Q: What chemical problem does a minibinder face at this site on a bacterial enoyl-CoA hydratase/isomerase family protein?

The target sequence is: MVAAVEGFAVGIGTTMLLHCDLAFAGRGTRFRLPFVPLGLSPEGGSSYLLPQIAGLKRATELLMLGEMFGAEEAAEAGLINRVVEAETALDVALERAVRIADSPAESVTLTKMLLRRPHLDALLETIDVESDHFARRRRSDEAQEAFAAFMKKR

The starting binder is: MIIVDGVKPTEEEFEIIRRLHRTYSDEDDFPLPVVYIDEDGDPVLVYYDPENDEFVEEPFDFQ

A: It has to pair with a strand edge, cover hydrophobic patches and accommodate the charged residues beside them. The starting binder lays its first strand along the target's V2 and A4 and its helix across neighboring helices. All structures and binding effects here are computed, not measured.

Q: The first candidate has I to F at position 3, D to V at position 5 and R to Y at position 19. What happens?

A: Binder I3 rests against the target's M1, A3, M16 and C20, while D5 and R19 form salt bridges with target K112 and D128, respectively. Predicted affinity falls sharply, and no reliable binding arrangement emerges. Crowding and lost charge pairs may both contribute.

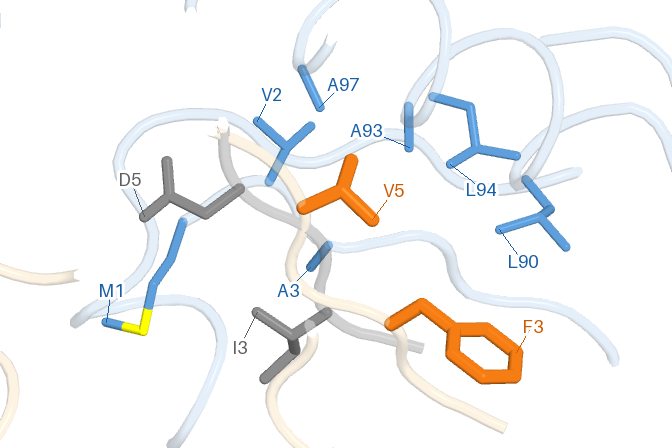
I to F at position 3 and D to V at position 5 are overlaid on the earlier pose near target M1, A3 and L94, with old side chains gray, new ones orange and target residues blue. Throughout, dashed lines are the polar contacts of just the one model drawn; only those that persist from model to model count as bonds in the text.

Q: What about M to D at position 1, I to Q at position 16 and E to D at position 27?

A: Binder M1 touches target G13, M16 and L17; I16 meets target H19, L120 and L123; and E27 grazes target R138. This candidate heavily underperforms the start in silico. Its placement is uncertain, but putting polar groups against two largely hydrophobic patches is probably costly.

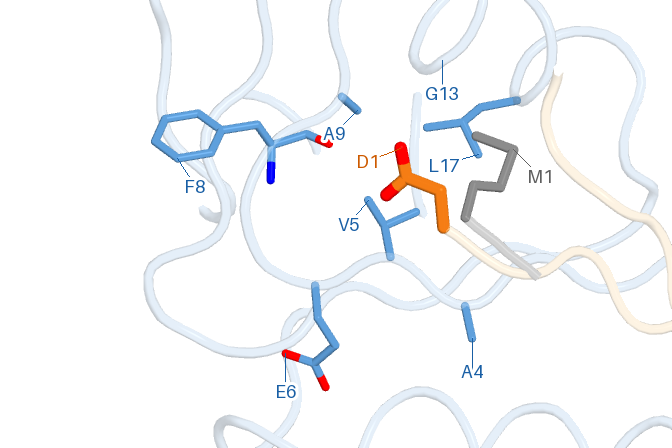
M to D at position 1 is shown near target A4, G13 and L17.

Q: And T to Q at position 10?

A: This binder loop residue only brushes target T109 and K112. Predicted affinity is lower, with no dependable model of the complex. Such light original contacts do not explain the loss.

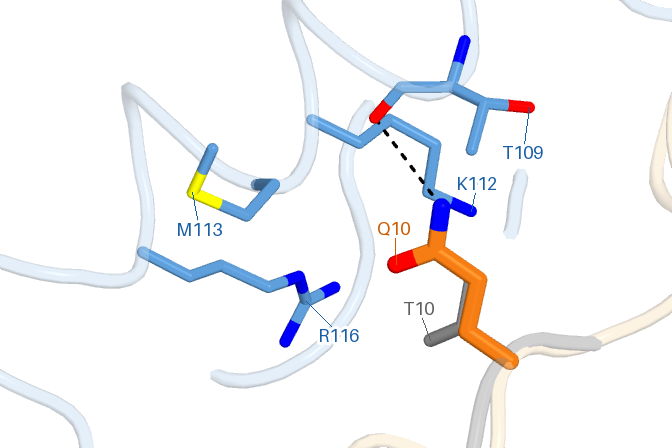
T to Q at position 10 appears beside target T109, K112 and R116.

Q: How does E to H at position 13 fare?

A: E13, on the binder's helix, forms salt bridges with target K112 and R116, though it also lies near the acidic target D21. The substitution is expected to reduce affinity. The new contacts are unresolved, but mostly neutral histidine is unlikely to replace those charge pairs.

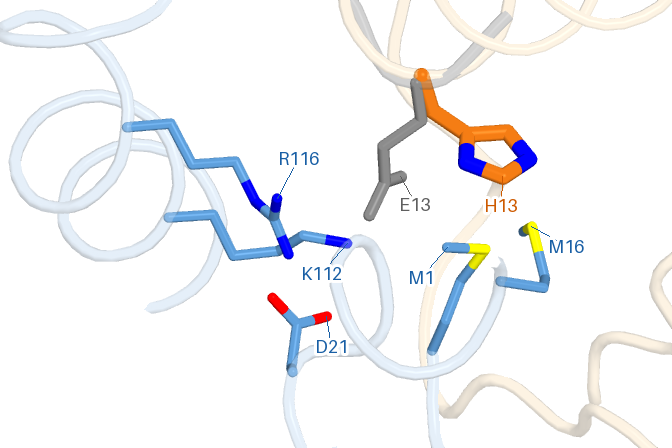
E to H at position 13 is shown with target D21, K112 and R116.

Q: What comes of M to V at position 1, V to F at position 4 and G to Y at position 6?

A: Binder M1 covers target M16 and L17. V4 pairs its backbone with target V2 and faces A93, L94 and A97, while G6 skims target A97, I100 and A101. Predicted affinity falls, and the binder has no clear placement. The rings may crowd the target helix, or valine may lack methionine's reach.

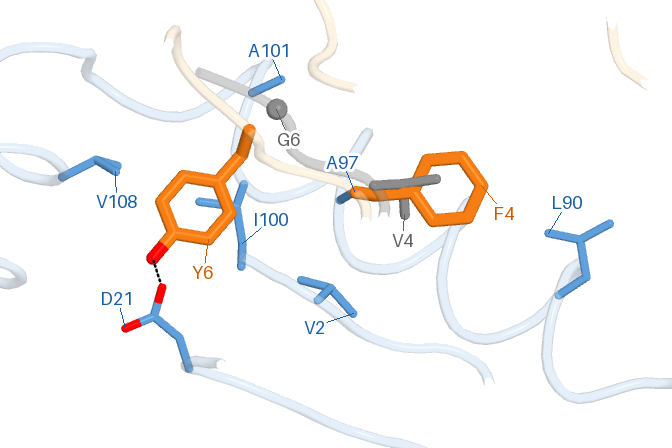
V to F at position 4 and G to Y at position 6 appear near target V2, A97 and I100.

Q: What does D to V at position 5 do alone?

A: Binder D5 hydrogen bonds to the backbone of target M1 and pairs with K112, close to the target's like-charged D21. The candidate underperforms in silico, without a trustworthy pose. Valine can make neither polar interaction, which probably outweighs any relief from repulsion.

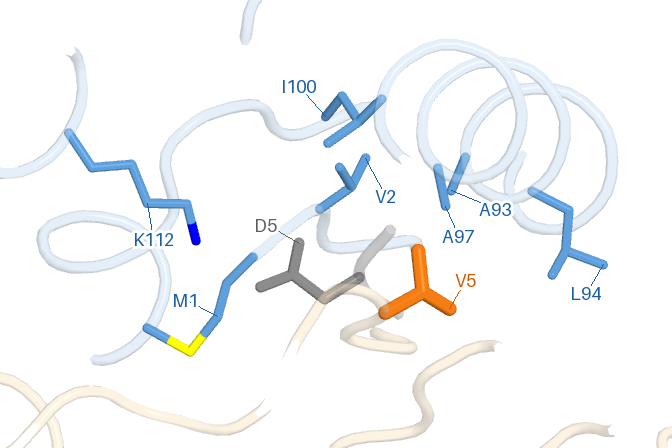
D to V at position 5 is overlaid on the earlier pose near target M1, V2 and K112.

Q: What about G to I at position 6, V to E at position 7 and L to I at position 20?

A: In the binder's loop, G6 lightly meets target A97, I100 and A101, and V7 touches target V108. Helix residue L20 sits against target H19, G44 and I127. Predicted affinity is lower and the geometry unsettled. A charge beside a hydrophobic patch is one possible cause, and awkward branching another.

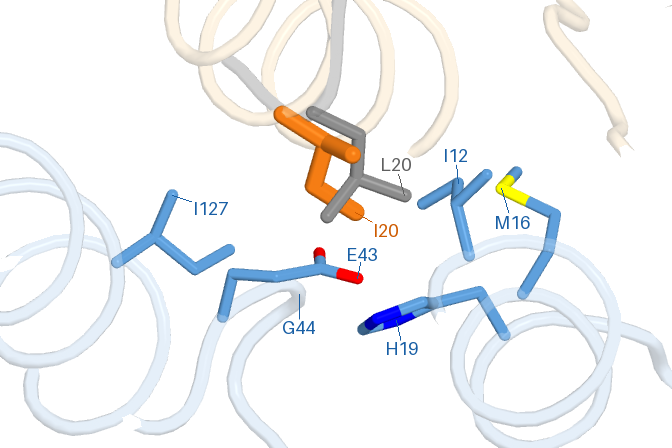
L to I at position 20 is shown among target H19, G44 and I127.

Q: And E to D at position 12?

A: E12, early in the binder's helix, leans on target L120. Predicted affinity rises sharply, and this becomes the running best. D12 keeps that contact, while binder R19 gains a hydrogen bond to the backbone of target L124 and packing against D128. The shorter acid may let the helix settle better, since its own contact does not explain the gain.

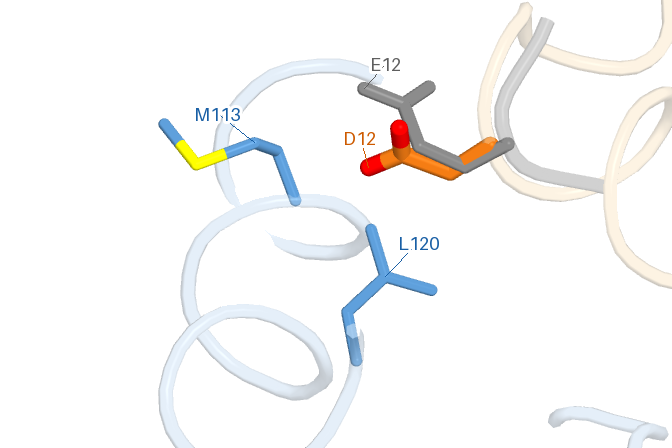
E to D at position 12 appears beside target M113 and L120.

Q: With D12 carried forward, what does V to F at position 7 do?

A: Binder V7 contacts target V108. The candidate underperforms the running best in silico. The ring reaches target I100, A101 and A105 as well, but binder L32 loses target I12. A local gain may disturb the fit elsewhere, though the contacts leave this unclear.

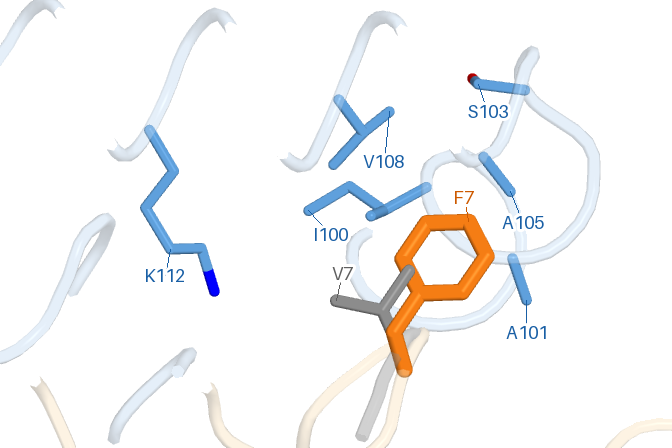
V to F at position 7 is shown with target I100, A101, A105 and V108.

Q: How about G to P at position 6, E to D at position 13 and D to S at position 61?

A: Binder G6 grazes target A97, I100 and A101, E13 pairs with target K112 and R116, and D61 has no lasting contact. Predicted affinity is much lower. Proline sits more closely against the same patch and D13 keeps the salt bridges, but binder V4, D5 and V7 lose target A97, K112 and V108, respectively. That suggests a displaced strand end and loop.

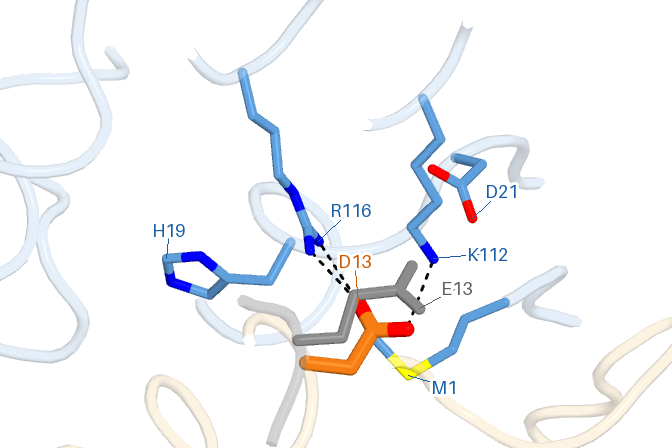
E to D at position 13 appears near target M1, K112 and R116.

Q: And G to P at position 6 by itself?

A: The glycine follows the binder's first strand, just skimming the target helix. This substitution alone is expected to reduce affinity greatly, and it yields no reliable pose. The loop may need a backbone shape that glycine allows, which could also account for the previous result.

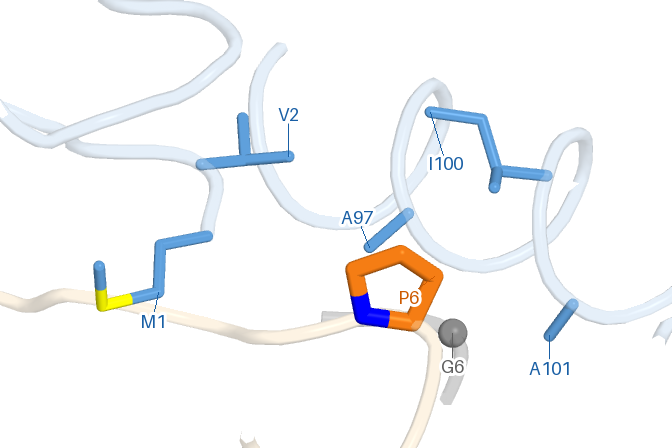
G to P at position 6 is shown beside target A97, I100 and A101.

Q: What follows from V to I at position 4, E to D at position 13 and D to E at position 26?

A: Binder V4 nestles among target V2, A93, L94 and A97, E13 bridges to target K112 and R116, and D26 has no consistent partner. Predicted affinity falls steeply. I4 retains the backbone pairing but loses packing with target V2 and A93. D13 keeps its bridges, while binder D5 loses its own and R19 leaves target I127. Several disruptions may add up.

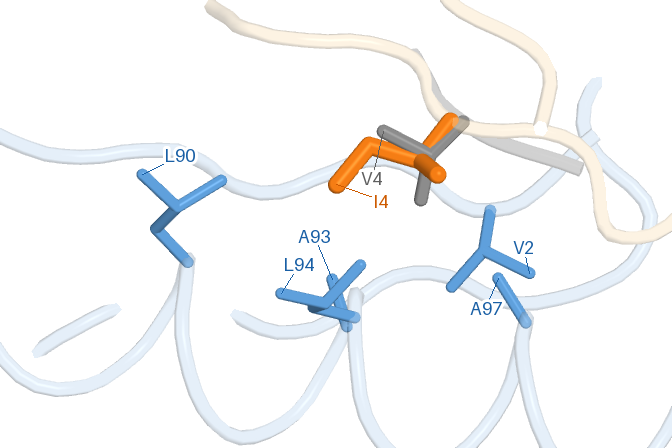
V to I at position 4 appears among target V2, A93, L94 and A97.

Q: What about R to W at position 22?

A: R22, on the binder's helix, forms a salt bridge with target D128. The candidate underperforms in silico. Tryptophan only brushes target S131, and binder R19 loses its hydrogen bond to the target backbone. New packing by binder T23 and Y24 apparently does not compensate.

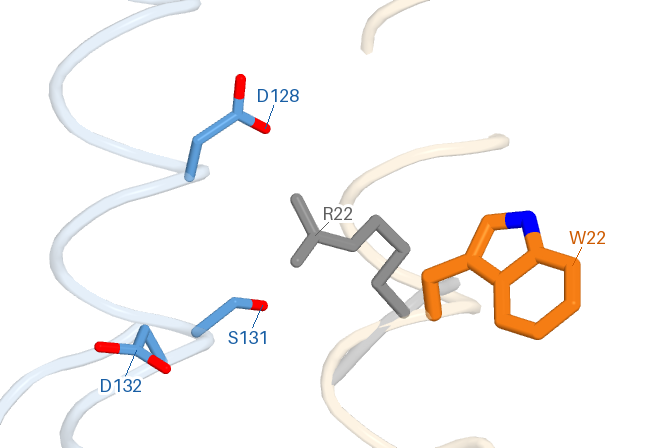
R to W at position 22 is shown with target D128, S131 and D132.

Q: How does V to I at position 4 fare alone?

A: Binder V4 fits between target V2 and the helix bearing A93, L94 and A97. Predicted affinity is lower. Isoleucine preserves the backbone hydrogen bond but loses packing against target V2, and binder L32 loses target I12. The space seems sized for valine.

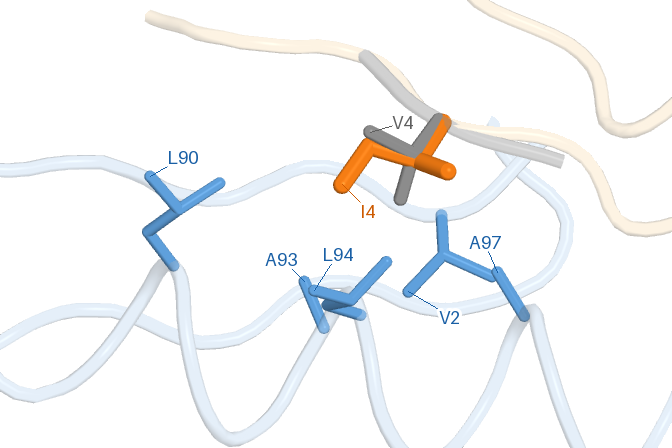
V to I at position 4 is shown near target V2, L90 and L94.

Q: And I to L at position 2, I to Y at position 3 and I to V at position 17?

A: Binder I2 pairs its backbone with target A4 and touches L90. I3 meets target M1, M16 and C20, and I17 grazes the same methionines. Together the substitutions are expected to reduce affinity greatly, leaving the pose undefined. Tyrosine may be too bulky at position 3, as phenylalanine may be, but neither is tested alone.

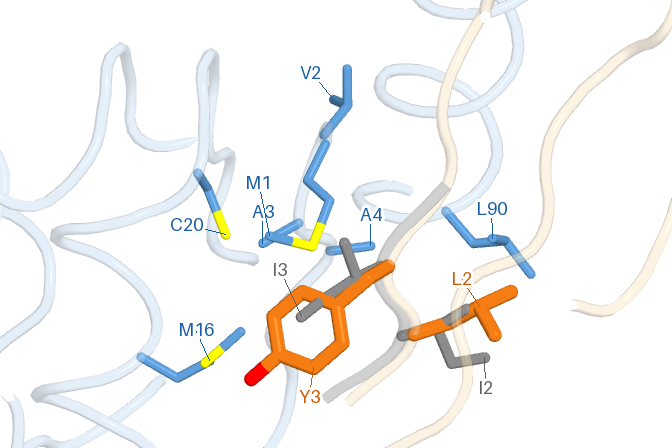
I to L at position 2 and I to Y at position 3 appear with target A4, M16, C20 and L90.

Q: What does I to V at position 3 do?

A: Binder I3 occupies the hydrophobic patch of target M1, M16 and C20. Predicted affinity falls. Valine touches target M1, A3 and C20 but no longer M16, so isoleucine's extra carbon probably supplies useful reach.

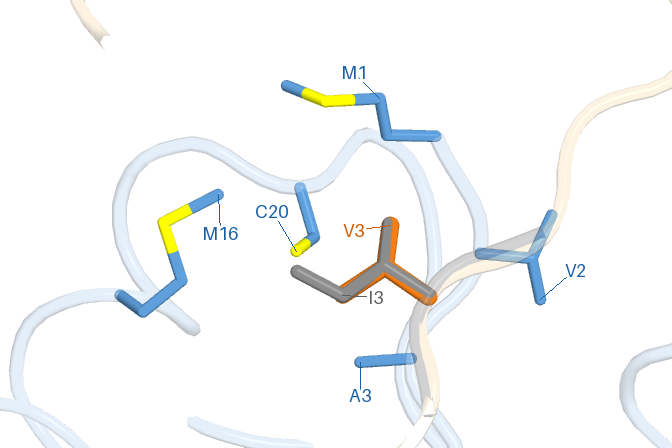
I to V at position 3 is shown among target M1, A3, M16 and C20.

Q: What about V to F at position 7, E to D at position 13 and P to Q at position 31?

A: Binder V7 touches target V108, E13 pairs with target K112 and R116, and loop residue P31 has no stable contact. This candidate outperforms the running best in silico, so all three substitutions carry forward. F7 spreads across target I100, A101, A105 and V108, D13 keeps both salt bridges, and Q31 finds no regular partner. Binder V4, D5 and I16 lose target A97, K112 and L123, respectively.

The contacts do not fully explain the gain. F7 alone lowers predicted affinity, and the other candidates with D13 underperform. The substitutions may cooperate, or Q31 may act through the binder's own shape, but none can take sole credit.

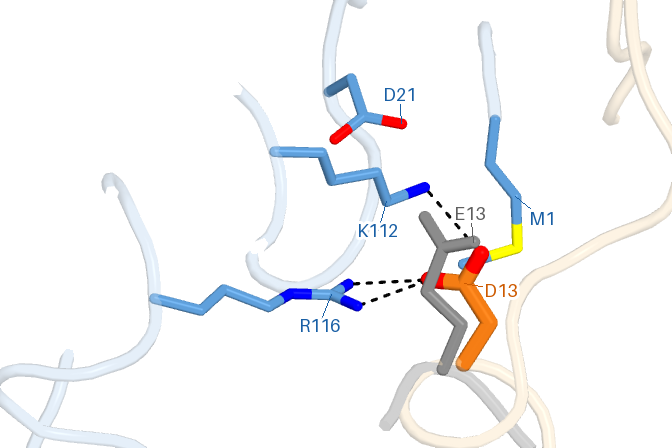
E to D at position 13 appears with target M1, D21, K112 and R116.

Q: On that background, how do I to L at position 2, I to M at position 17 and R to I at position 19 fare?

A: Binder I2 meets target A4 and L90, and I17 skims target M1 and M16. R19 hydrogen bonds to the backbone of target L124, lies along I127 and pairs with D128. Predicted affinity is far lower, with no credible placement. Losing arginine's polar interactions is a plausible cause, though it is not isolated.

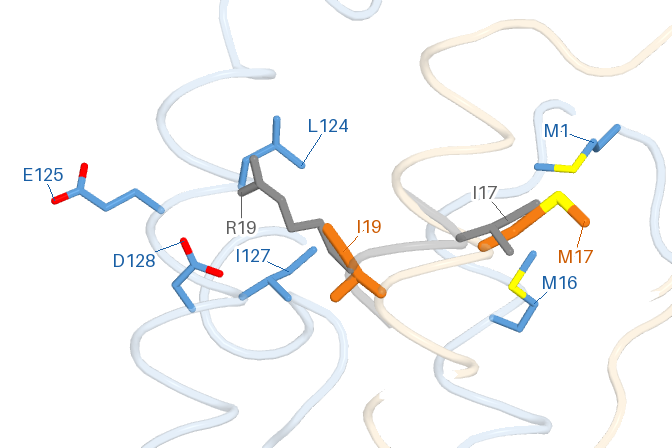
I to M at position 17 and R to I at position 19 are shown near target M16, L124 and D128.

Q: And I to F at position 16, I to L at position 17 and R to K at position 22?

A: Binder I16 rests on target H19 and L120, I17 lightly meets target M1 and M16, and R22 pairs with target D128. The candidate underperforms by a wide margin in silico, and its contacts cannot be assigned. Each substitution keeps its hydrophobic or charged character, so shape probably matters too.

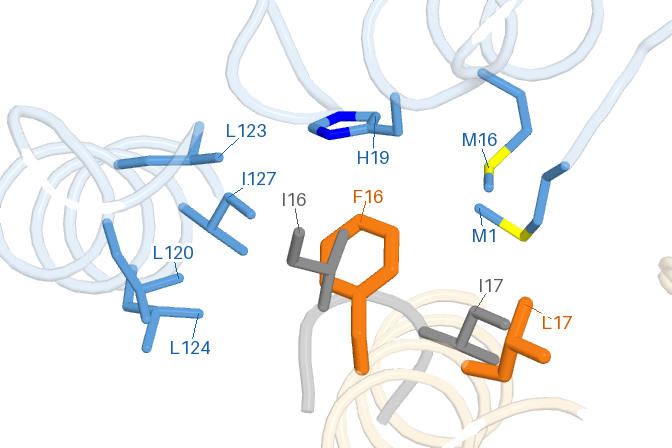
I to F at position 16 and I to L at position 17 appear near target M16, H19 and L120.

Q: Which design comes out best overall?

A: It combines E to D at position 12 with V to F at position 7, E to D at position 13 and P to Q at position 31. Its predicted affinity is far higher than the start's, and its interface is modelled with confidence.

Its sequence is: MIIVDGFKPTEDDFEIIRRLHRTYSDEDDFQLPVVYIDEDGDPVLVYYDPENDEFVEEPFDFQ

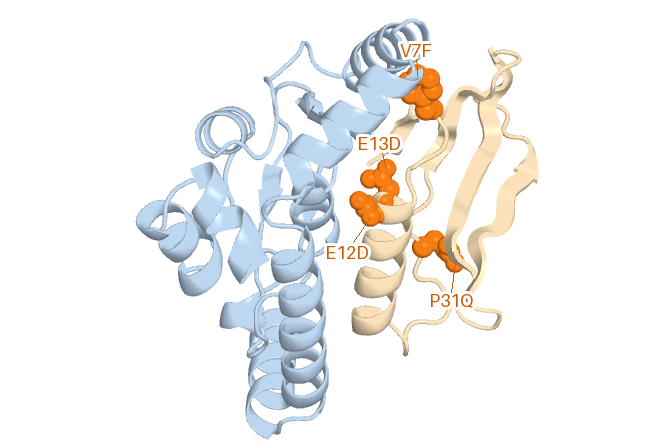
The whole final complex shows the target in pale blue and the binder in pale orange, with side chains that differ from the start as orange spheres.

Q: What does this target want from a binder?

A: The predictions favor a strand whose positions 2 and 4 pair with the backbone of target A4 and V2. Around that pairing they favor methionine at binder position 1, isoleucine at 3 to reach target M16, compact valine at 4, hydrogen-bonding aspartate at 5 and glycine at 6. Phenylalanine at 7 covers the patch around target V108, but is favored only alongside binder D13 and Q31.

Along the binder's helix, they favor aspartate at 12, an acid at 13 for target K112 and R116, aliphatic residues at 16 and 20, and arginines at 19 and 22 for target D128. Binder T23 and Y24 extend the interface to target E43 and F134, though no candidate varies them.

They disfavor removing the charges at 5, 13 or 22, resizing the side chains at 3 or 4, and placing proline at 6 or glutamine at 10. Polar residues at 1 and 16 also look unfavorable, although that evidence comes only from combined substitutions.